# Mutations in an antibody Fv against the tRNA methyltransferase TrmO

The binder covered a surface of strands and loops on TrmO, the tRNA (N6-threonylcarbamoyladenosine(37)-N6)-methyltransferase from Bacillota. Its heavy chain lay over an exposed histidine and an acidic stretch, and its light chain over a hydrophobic patch near the target's N-terminus. Binding was never measured; every structure and effect described here was computed.

Target sequence: MKLVQIGCVHSPYKEKKDAPRQGKLKDTVSQIEIFDEYLSAMQRLSDLTHIIVLYWGDRADRSITMSPTPFDSEPIGVFASRSPNRPNPIAFCVCEIVAIKNNIIEVKNLDALDSSPVLDIKAYAAAIDAYPEAQRKGRGVHG

Starting Fv: VH: EVQLVESGGVLVKPGGSLKLSCAASGFDFSNYSMSWVRQTPEKRLEWVATIISYIDIKYYTDDVKGRFTVSRDNARNNLFLQMSHLRSEDTGIYYCSRGKNSDRLDFWGRGTTLTVSS VL: DIQMTQSPTSLSVSVGETVTITCRISENIFNQMAWYQQKEGKSPQLLVYAADKLADGVPSRFSGSGSGTQYSLKINSLQSEDFGNYYCQHQGPSSRTFGGGTKVEIK

Backbone model:
Amino acid sequence: MKLVQIGCVHSPYKEKKDAPRQGKLKDTVSQIEIFDEYLSAMQRLSDLTHIIVLYWGDRADRSITMSPTPFDSEPIGVFASRSPNRPNPIAFCVCEIVAIKNNIIEVKNLDALDSSPVLDIKAYAAAIDAYPEAQRKGRGVHG
Amino acid sequence: EVQLVESGGVLVKPGGSLKLSCAASGFDFSNYSMSWVRQTPEKRLEWVATIISYIDIKYYTDDVKGRFTVSRDNARNNLFLQMSHLRSEDTGIYYCSRGKNSDRLDFWGRGTTLTVSS
Amino acid sequence: DIQMTQSPTSLSVSVGETVTITCRISENIFNQMAWYQQKEGKSPQLLVYAADKLADGVPSRFSGSGSGTQYSLKINSLQSEDFGNYYCQHQGPSSRTFGGGTKVEIK
Repeated sequence: MKLVQIGCVHSPYKEKKDAPRQGKLKDTVSQIEIFDEYLSAMQRLSDLTHIIVLYWGDRADRSITMSPTPFDSEPIGVFASRSPNRPNPIAFCVCEIVAIKNNIIEVKNLDALDSSPVLDIKAYAAAIDAYPEAQRKGRGVHG
Repeated sequence: EVQLVESGGVLVKPGGSLKLSCAASGFDFSNYSMSWVRQTPEKRLEWVATIISYIDIKYYTDDVKGRFTVSRDNARNNLFLQMSHLRSEDTGIYYCSRGKNSDRLDFWGRGTTLTVSS
Repeated sequence: DIQMTQSPTSLSVSVGETVTITCRISENIFNQMAWYQQKEGKSPQLLVYAADKLADGVPSRFSGSGSGTQYSLKINSLQSEDFGNYYCQHQGPSSRTFGGGTKVEIK
């Protein structure tokens, strides 16, 4: 199974320590460069307000399958969490499009470090993707 | 035809300053990211700096941060490298290169030679 | 830090032989490898990008391959104009680096 890189992130976050912690991205703009081979895939991207960006967390520890939790003393499997350290560090980030300039997509809310490989982009569709009622179940159901 | 012509390379003493220029023609300069790459006397290629097309984002290799500044003038199709605090290890041939994407350098100039020696 | 090793450092070959040059890199870079040729007294020229795509005007005897952490440049039936130096390049999040180079010279 071979993945190709379709683009590159340009962001002010050069190292892991420079990135804001969760939910602190609202006013920062990042740039997504799309490579020439994939420019036709950007057709009508300007119709959208929000996109899903899938990028590779190339600084992740890929040997990790369990992570500590912020809400109890028991570790959790990385698939039941959003831990960046995992066997395949494919990050999922919903971003607001600010502008599109040729092959550059300017976005808000991208938490990627500078030079992160972009793997894919999808339209965010609230009617399909949003589950505002979603929650973790009570104690004793974590797997 | 695409042309990149570097100029300004000379002999400079350590600690000196120098500005390199690259004149571009034959293509839409503002559509391309532009880079400086140097070749050491040992024939190693070392990336120095890149300035991204459409956005004013600049990247530098670690050993030149704080000493070198890359800039461009899209109205006049020029790329620049302002260098200060030059060291003997900065000696080499400096190439101007272009890339529409940041994953490759699809055209290179002929280079300009910088020698830093006492 | 990303480690990149280009091998061999040099090759002594005859016209008509097949040449393979390898770059190994310590991290998965998907397909983000480029290859350059530099003939004596000339500037580098792009041969291959995105691991396996030939740049415009490059003869089909050149081919690139690889994914993940290992990449190769192959010259089938080497011609006299192919002698020179070859370099791989990766652009990554922490560095934009070239391989150490491979000198291909006449036997």

Numbering is sequential along each chain. Binder residues are marked heavy or light, and all others belong to the target.

## Heavy N to D at position 101, light G to K at position 92

For this binder, the two mutations were predicted to help binding, and the mutant became the working design. Light G92 in CDR-L3 had only grazed S115, whereas the lysine lay against it and formed a salt bridge with D58. Heavy D101 in CDR-H3 kept the asparagine's packing on F35 and D36 and its hydrogen bond to the D36 backbone, but put a negative charge near E33 and E37. Light S94 gained a backbone hydrogen bond to S115, and heavy I57 left H10. The lysine looked the likelier source of the gain, though neither mutation was tested alone.

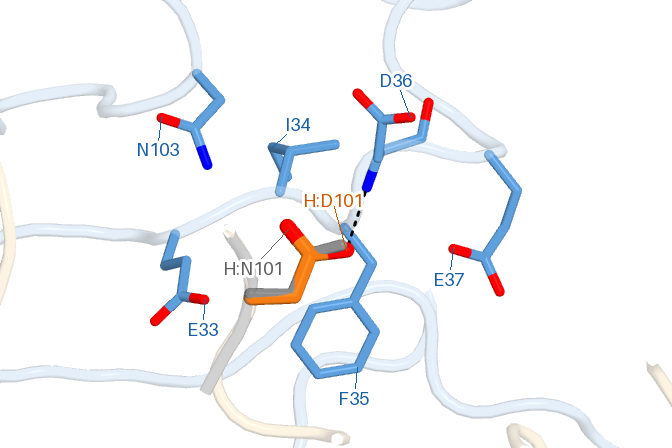
Heavy N to D at position 101 beside E33, F35, D36 and E37, with the old side chain gray, the new one orange and target residues blue. Each close-up shows one of several predicted models, with close polar atoms joined by dashes; the discussion ignores those that don't recur across predictions.

## Heavy S to E at position 30, heavy N to D at 31, light Q to N at 32

Binding-wise, this mutant was predicted to be severely impaired, and it was dropped. Heavy S30 and N31 in CDR-H1 had made no steady contact, while light Q32 in CDR-L1 had rested on Q5 and F35. No reliable pose emerged, so it was unclear whether the added acids or the shorter amide mattered more.

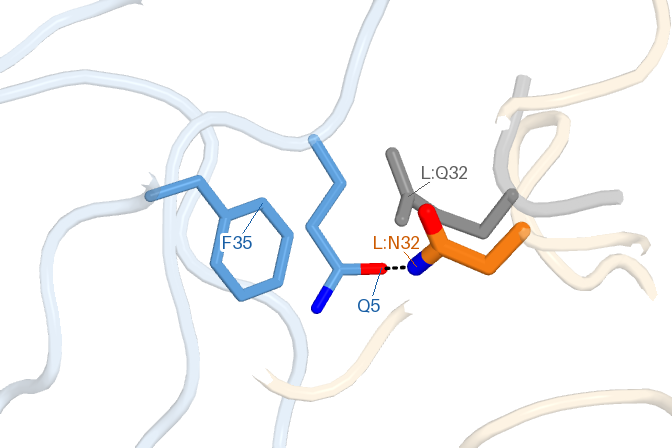
Light Q to N at position 32, shown with Q5 and F35.

## Light Q to N at position 32

In silico, this mutation alone lowered affinity sharply, and it was not kept. The asparagine hydrogen-bonded to Q5 but gave up the glutamine's packing on Q5 and F35. Light F30 reached Q5, light K53 paired with E37, and light S67 lost K2. With these neighbours, the new polar contacts apparently could not make up for the lost packing.

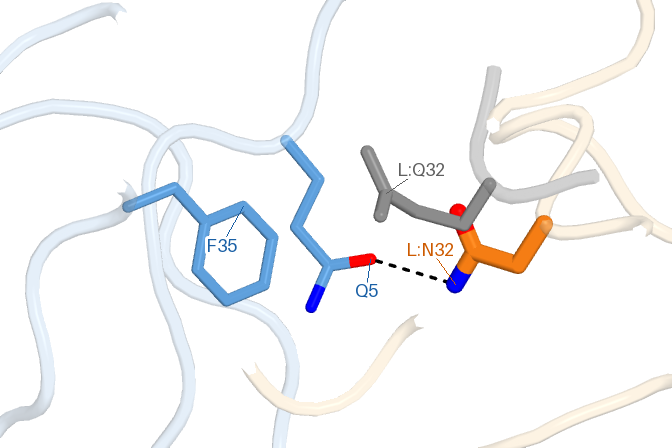
Light Q to N at position 32, next to Q5 and F35.

## Heavy S to K at position 102, light F to W at position 30

With these mutations introduced, predicted affinity fell steeply, and the working design stayed as it was. Heavy S102 had hydrogen-bonded to E33 through both backbone and side chain. Light F30 had covered the hydrophobic patch of L3, V4, W56, P117 and L119. The mutant could not be placed with confidence; either larger side chain might have crowded its site.

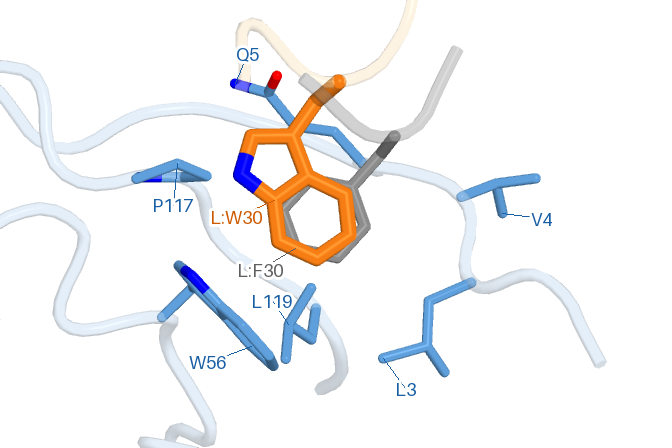
Light F to W at position 30, among L3, V4, Q5, W56, P117 and L119.

## Light Q to N at position 91

Introducing this mutation left modelled binding steady, and it was not carried forward. Neither amide at this CDR-L3 position made a lasting target contact, which probably explained the indifference. Heavy I55 lost its contact with H10 at no evident cost.

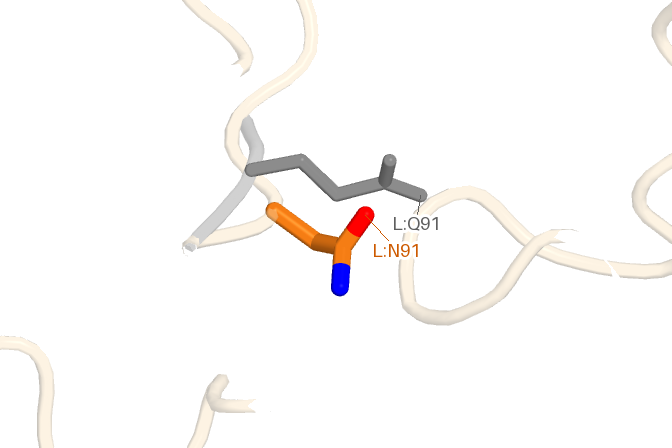
Light Q to N at position 91, with no target residue near enough to draw.

## Light Y to F at position 49

This framework mutation likely made the binder neither tighter nor looser than the working design, so the tyrosine stayed. Light Y49 had just brushed E37, and the phenylalanine packed against it. The salt bridge between light K92 and D58 disappeared, suggesting that it was dispensable or offset by the new packing.

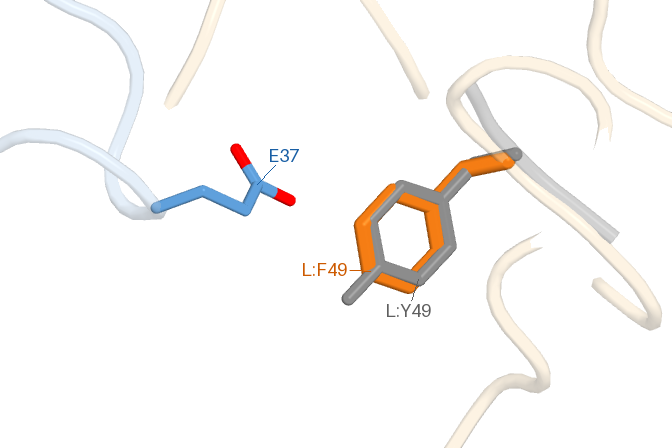
Light Y to F at position 49, beside E37.

## Heavy D to S at position 103

This mutation was predicted to help binding, and it entered the working design. The CDR-H3 aspartate had lain against F35 with its carboxylate close to that of E37. Serine kept the F35 contact without the charge. Relief of repulsion by a small neutral residue was the likely benefit, even though heavy D101 stopped packing on D36.

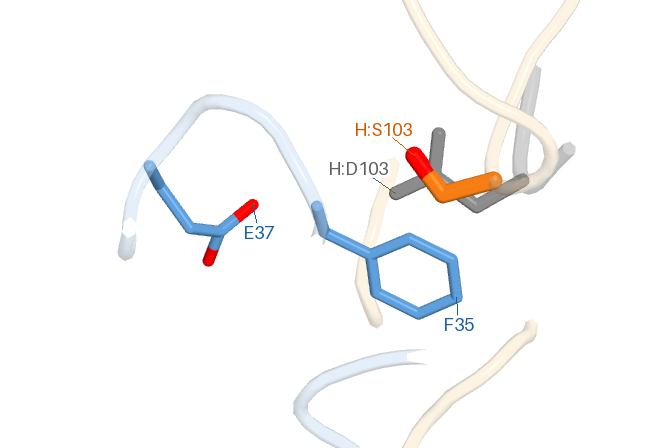
Heavy D to S at position 103, with F35 and E37.

## Heavy Y to W at position 54, heavy S to R at position 102

Predicted binding was impaired in this mutant, which was set aside. In CDR-H2, tryptophan traded the tyrosine's hydrogen bond and packing at N102 for contact with I104. Heavy R102 kept the backbone bond to E33, met F35 and paired with E37, but lacked the serine's side-chain bond to E33. Heavy R104 replaced heavy K100 as the salt-bridge partner of D36, and heavy I55 left H10. The new charge pairs did not rescue the mutant, and neither mutation could be blamed alone.

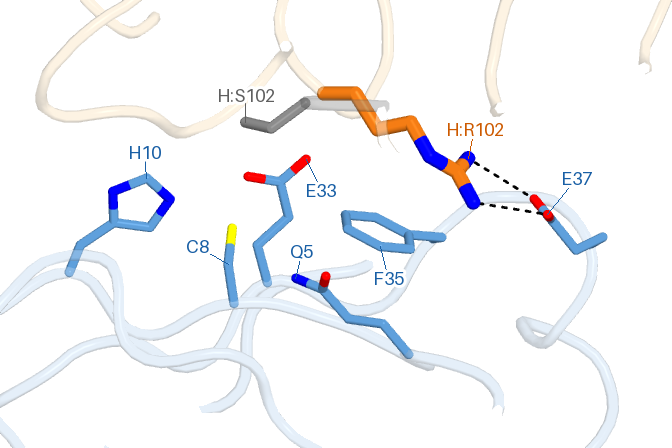
Heavy S to R at position 102, near E33, F35 and E37.

## Heavy Y to V at position 59, light K to D at 92, light S to E at 94

In silico, these mutations greatly lowered affinity, and none was kept. Heavy Y59 in CDR-H2 had packed against and hydrogen-bonded to both H10 and D114. Light K92 had paired with D58, and light S94 had bonded to S115. No dependable pose was found. Valine lacked the ring and hydroxyl, and the two acids may have been repelled by D58 and D114, but the effects could not be separated.

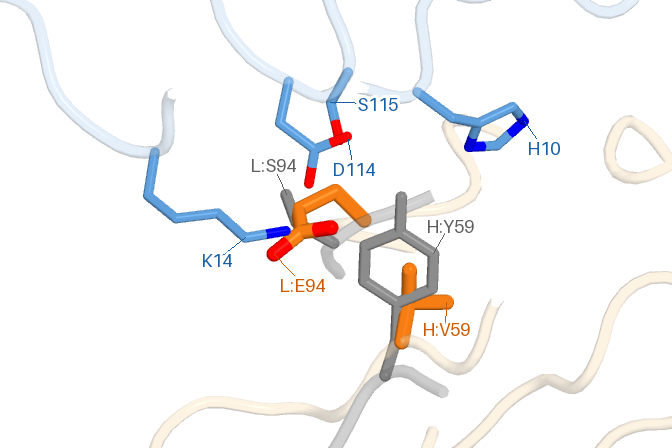
Light S to E at position 94 and heavy Y to V at position 59, with H10, K14, D114 and S115.

## Light S to N at position 94

With asparagine introduced, computed affinity held steady, and the working design kept its serine. Both residues bonded to S115 through backbone and side chain. The asparagine also packed against S115, which seemed to add little.

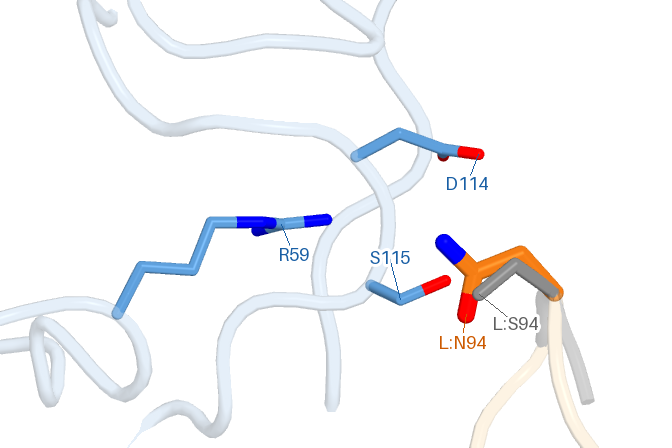
Light S to N at position 94, near R59, D114 and S115.

## Light F to I at position 30, Q to N at 32 and S to N at 94

Together these mutations gave tighter predicted binding, and all three joined the working design. Light I30 held the phenylalanine's contacts with L3, W56, P117 and L119 and also reached V4 and Q5. Light N32 only skimmed Q5 and F35, while light N94 engaged S115 as it had alone. Heavy I55 gained I104, heavy S102 gained F35, and light K92 came near the like-charged R59.

Light N32 had been very costly by itself, on an earlier background, and light N94 neutral. The branched isoleucine may have fitted the patch better and made the longer glutamine unnecessary, but it was never tested alone.

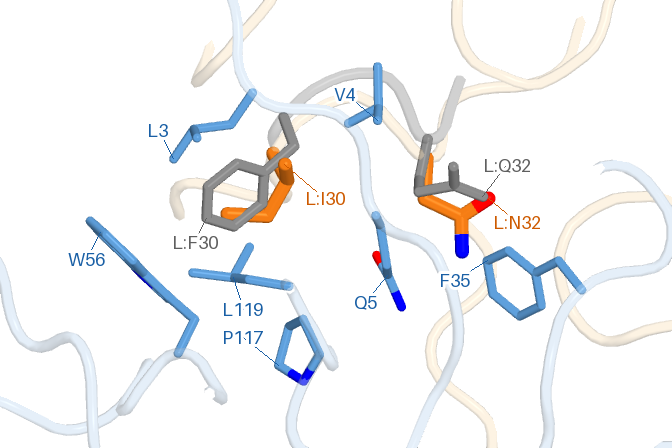
Light F to I at position 30 and Q to N at position 32, against L3, V4, Q5, F35, W56, P117 and L119.

## Heavy S to R at position 103

This mutation likely made the binder much looser than the working design, and the serine stayed. Arginine kept the F35 contact and added a salt bridge with E37. However, heavy Y54 lost its hydrogen bond to N102, and heavy I55 came away from H10 and I104. The long side chain may have shifted the heavy chain, costing more than the charge pair returned.

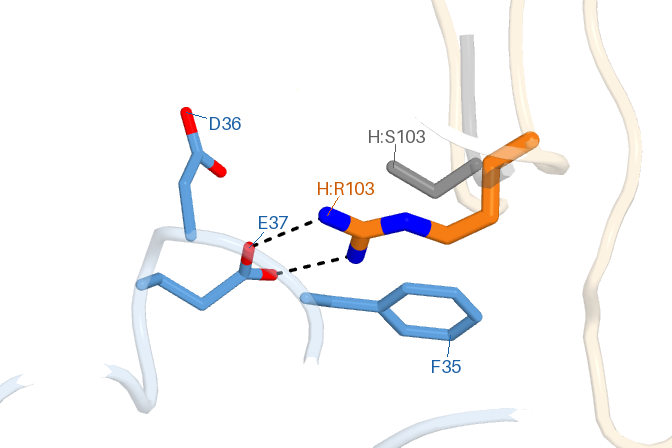
Heavy S to R at position 103, beside F35, D36 and E37.

## Heavy Y to Q at position 59, light N to E at position 94

For this binder, the pair was predicted to hinder binding severely, and it was discarded. Glutamine kept a hydrogen bond to H10 but lost the ring's packing and all contact with D114. Light E94 abandoned S115 for a salt bridge with K14, bringing its charge close to D114. Heavy I55 and light P93 also left H10, and heavy S102 left F35. The contacts around H10 seemed to unravel, though either mutation could have been responsible.

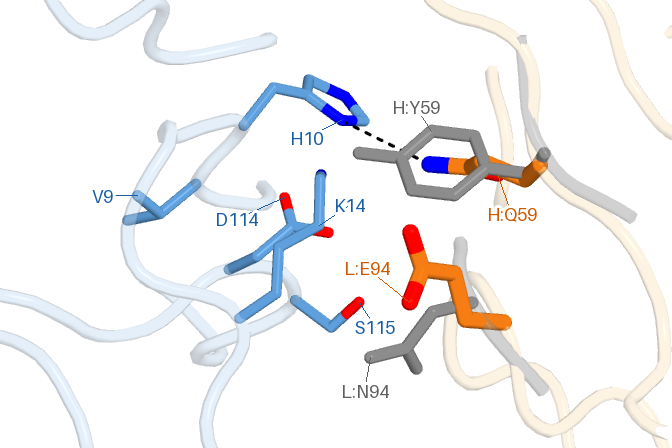
Light N to E at position 94 and heavy Y to Q at position 59, around H10, K14, D114 and S115.

## Heavy Y to F at position 54

Predicted binding was essentially unchanged, and the tyrosine was retained. Phenylalanine still lay against N102 but lost the hydrogen bond to it and the contact with I104, while heavy S102 slipped off F35. The hydroxyl therefore appeared to contribute little.

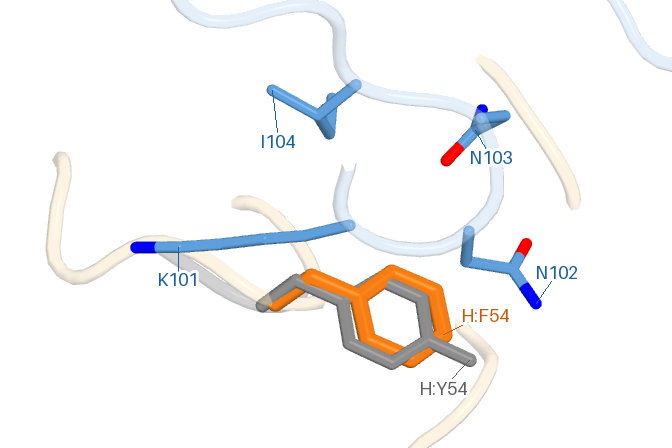
Heavy Y to F at position 54, near N102 and I104.

## The resulting design

The best design carried heavy D101 and S103 with light I30, N32, K92 and N94. It had a confidently modelled interface and was predicted to bind far better than the starting Fv.

Final Fv: VH: EVQLVESGGVLVKPGGSLKLSCAASGFDFSNYSMSWVRQTPEKRLEWVATIISYIDIKYYTDDVKGRFTVSRDNARNNLFLQMSHLRSEDTGIYYCSRGKDSSRLDFWGRGTTLTVSS VL: DIQMTQSPTSLSVSVGETVTITCRISENIINNMAWYQQKEGKSPQLLVYAADKLADGVPSRFSGSGSGTQYSLKINSLQSEDFGNYYCQHQKPNSRTFGGGTKVEIK

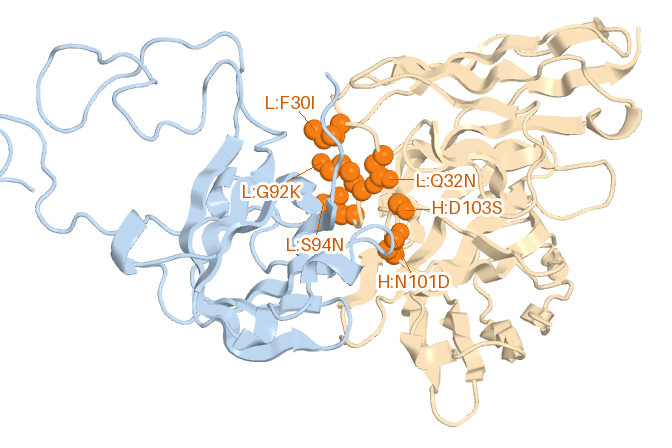
The whole final complex, with the target pale blue, the binder pale orange and side chains that differ from the start as orange spheres.

## What the predictions favored

On the light chain, the predictions favored a hydrophobic residue at position 30, with isoleucine spanning L3, V4, W56, P117 and L119 in the best design. Asparagine at 32 was tolerated only in the mutant carrying that isoleucine. The favored CDR-L3 had lysine at 92 toward D58 and serine or asparagine at 94 bonding to S115.

On the heavy chain, they favored tyrosine at 59 across H10 and D114, tyrosine or phenylalanine at 54 against N102, and small neutral serines at 102 and 103 against E33 and F35. Heavy K100 and R104 supplied positive charge at D36, whose backbone bonded to heavy D101.

The main thing to avoid was answering the acidic stretch with more long basic side chains. Arginine at heavy 103 was strongly disfavored despite its salt bridge, and mutants with lysine or arginine at heavy 102 also fared poorly. Replacing heavy Y59, glutamate at light 94 and tryptophan at light 30 or heavy 54 all warranted caution, although each was tried only alongside other mutations.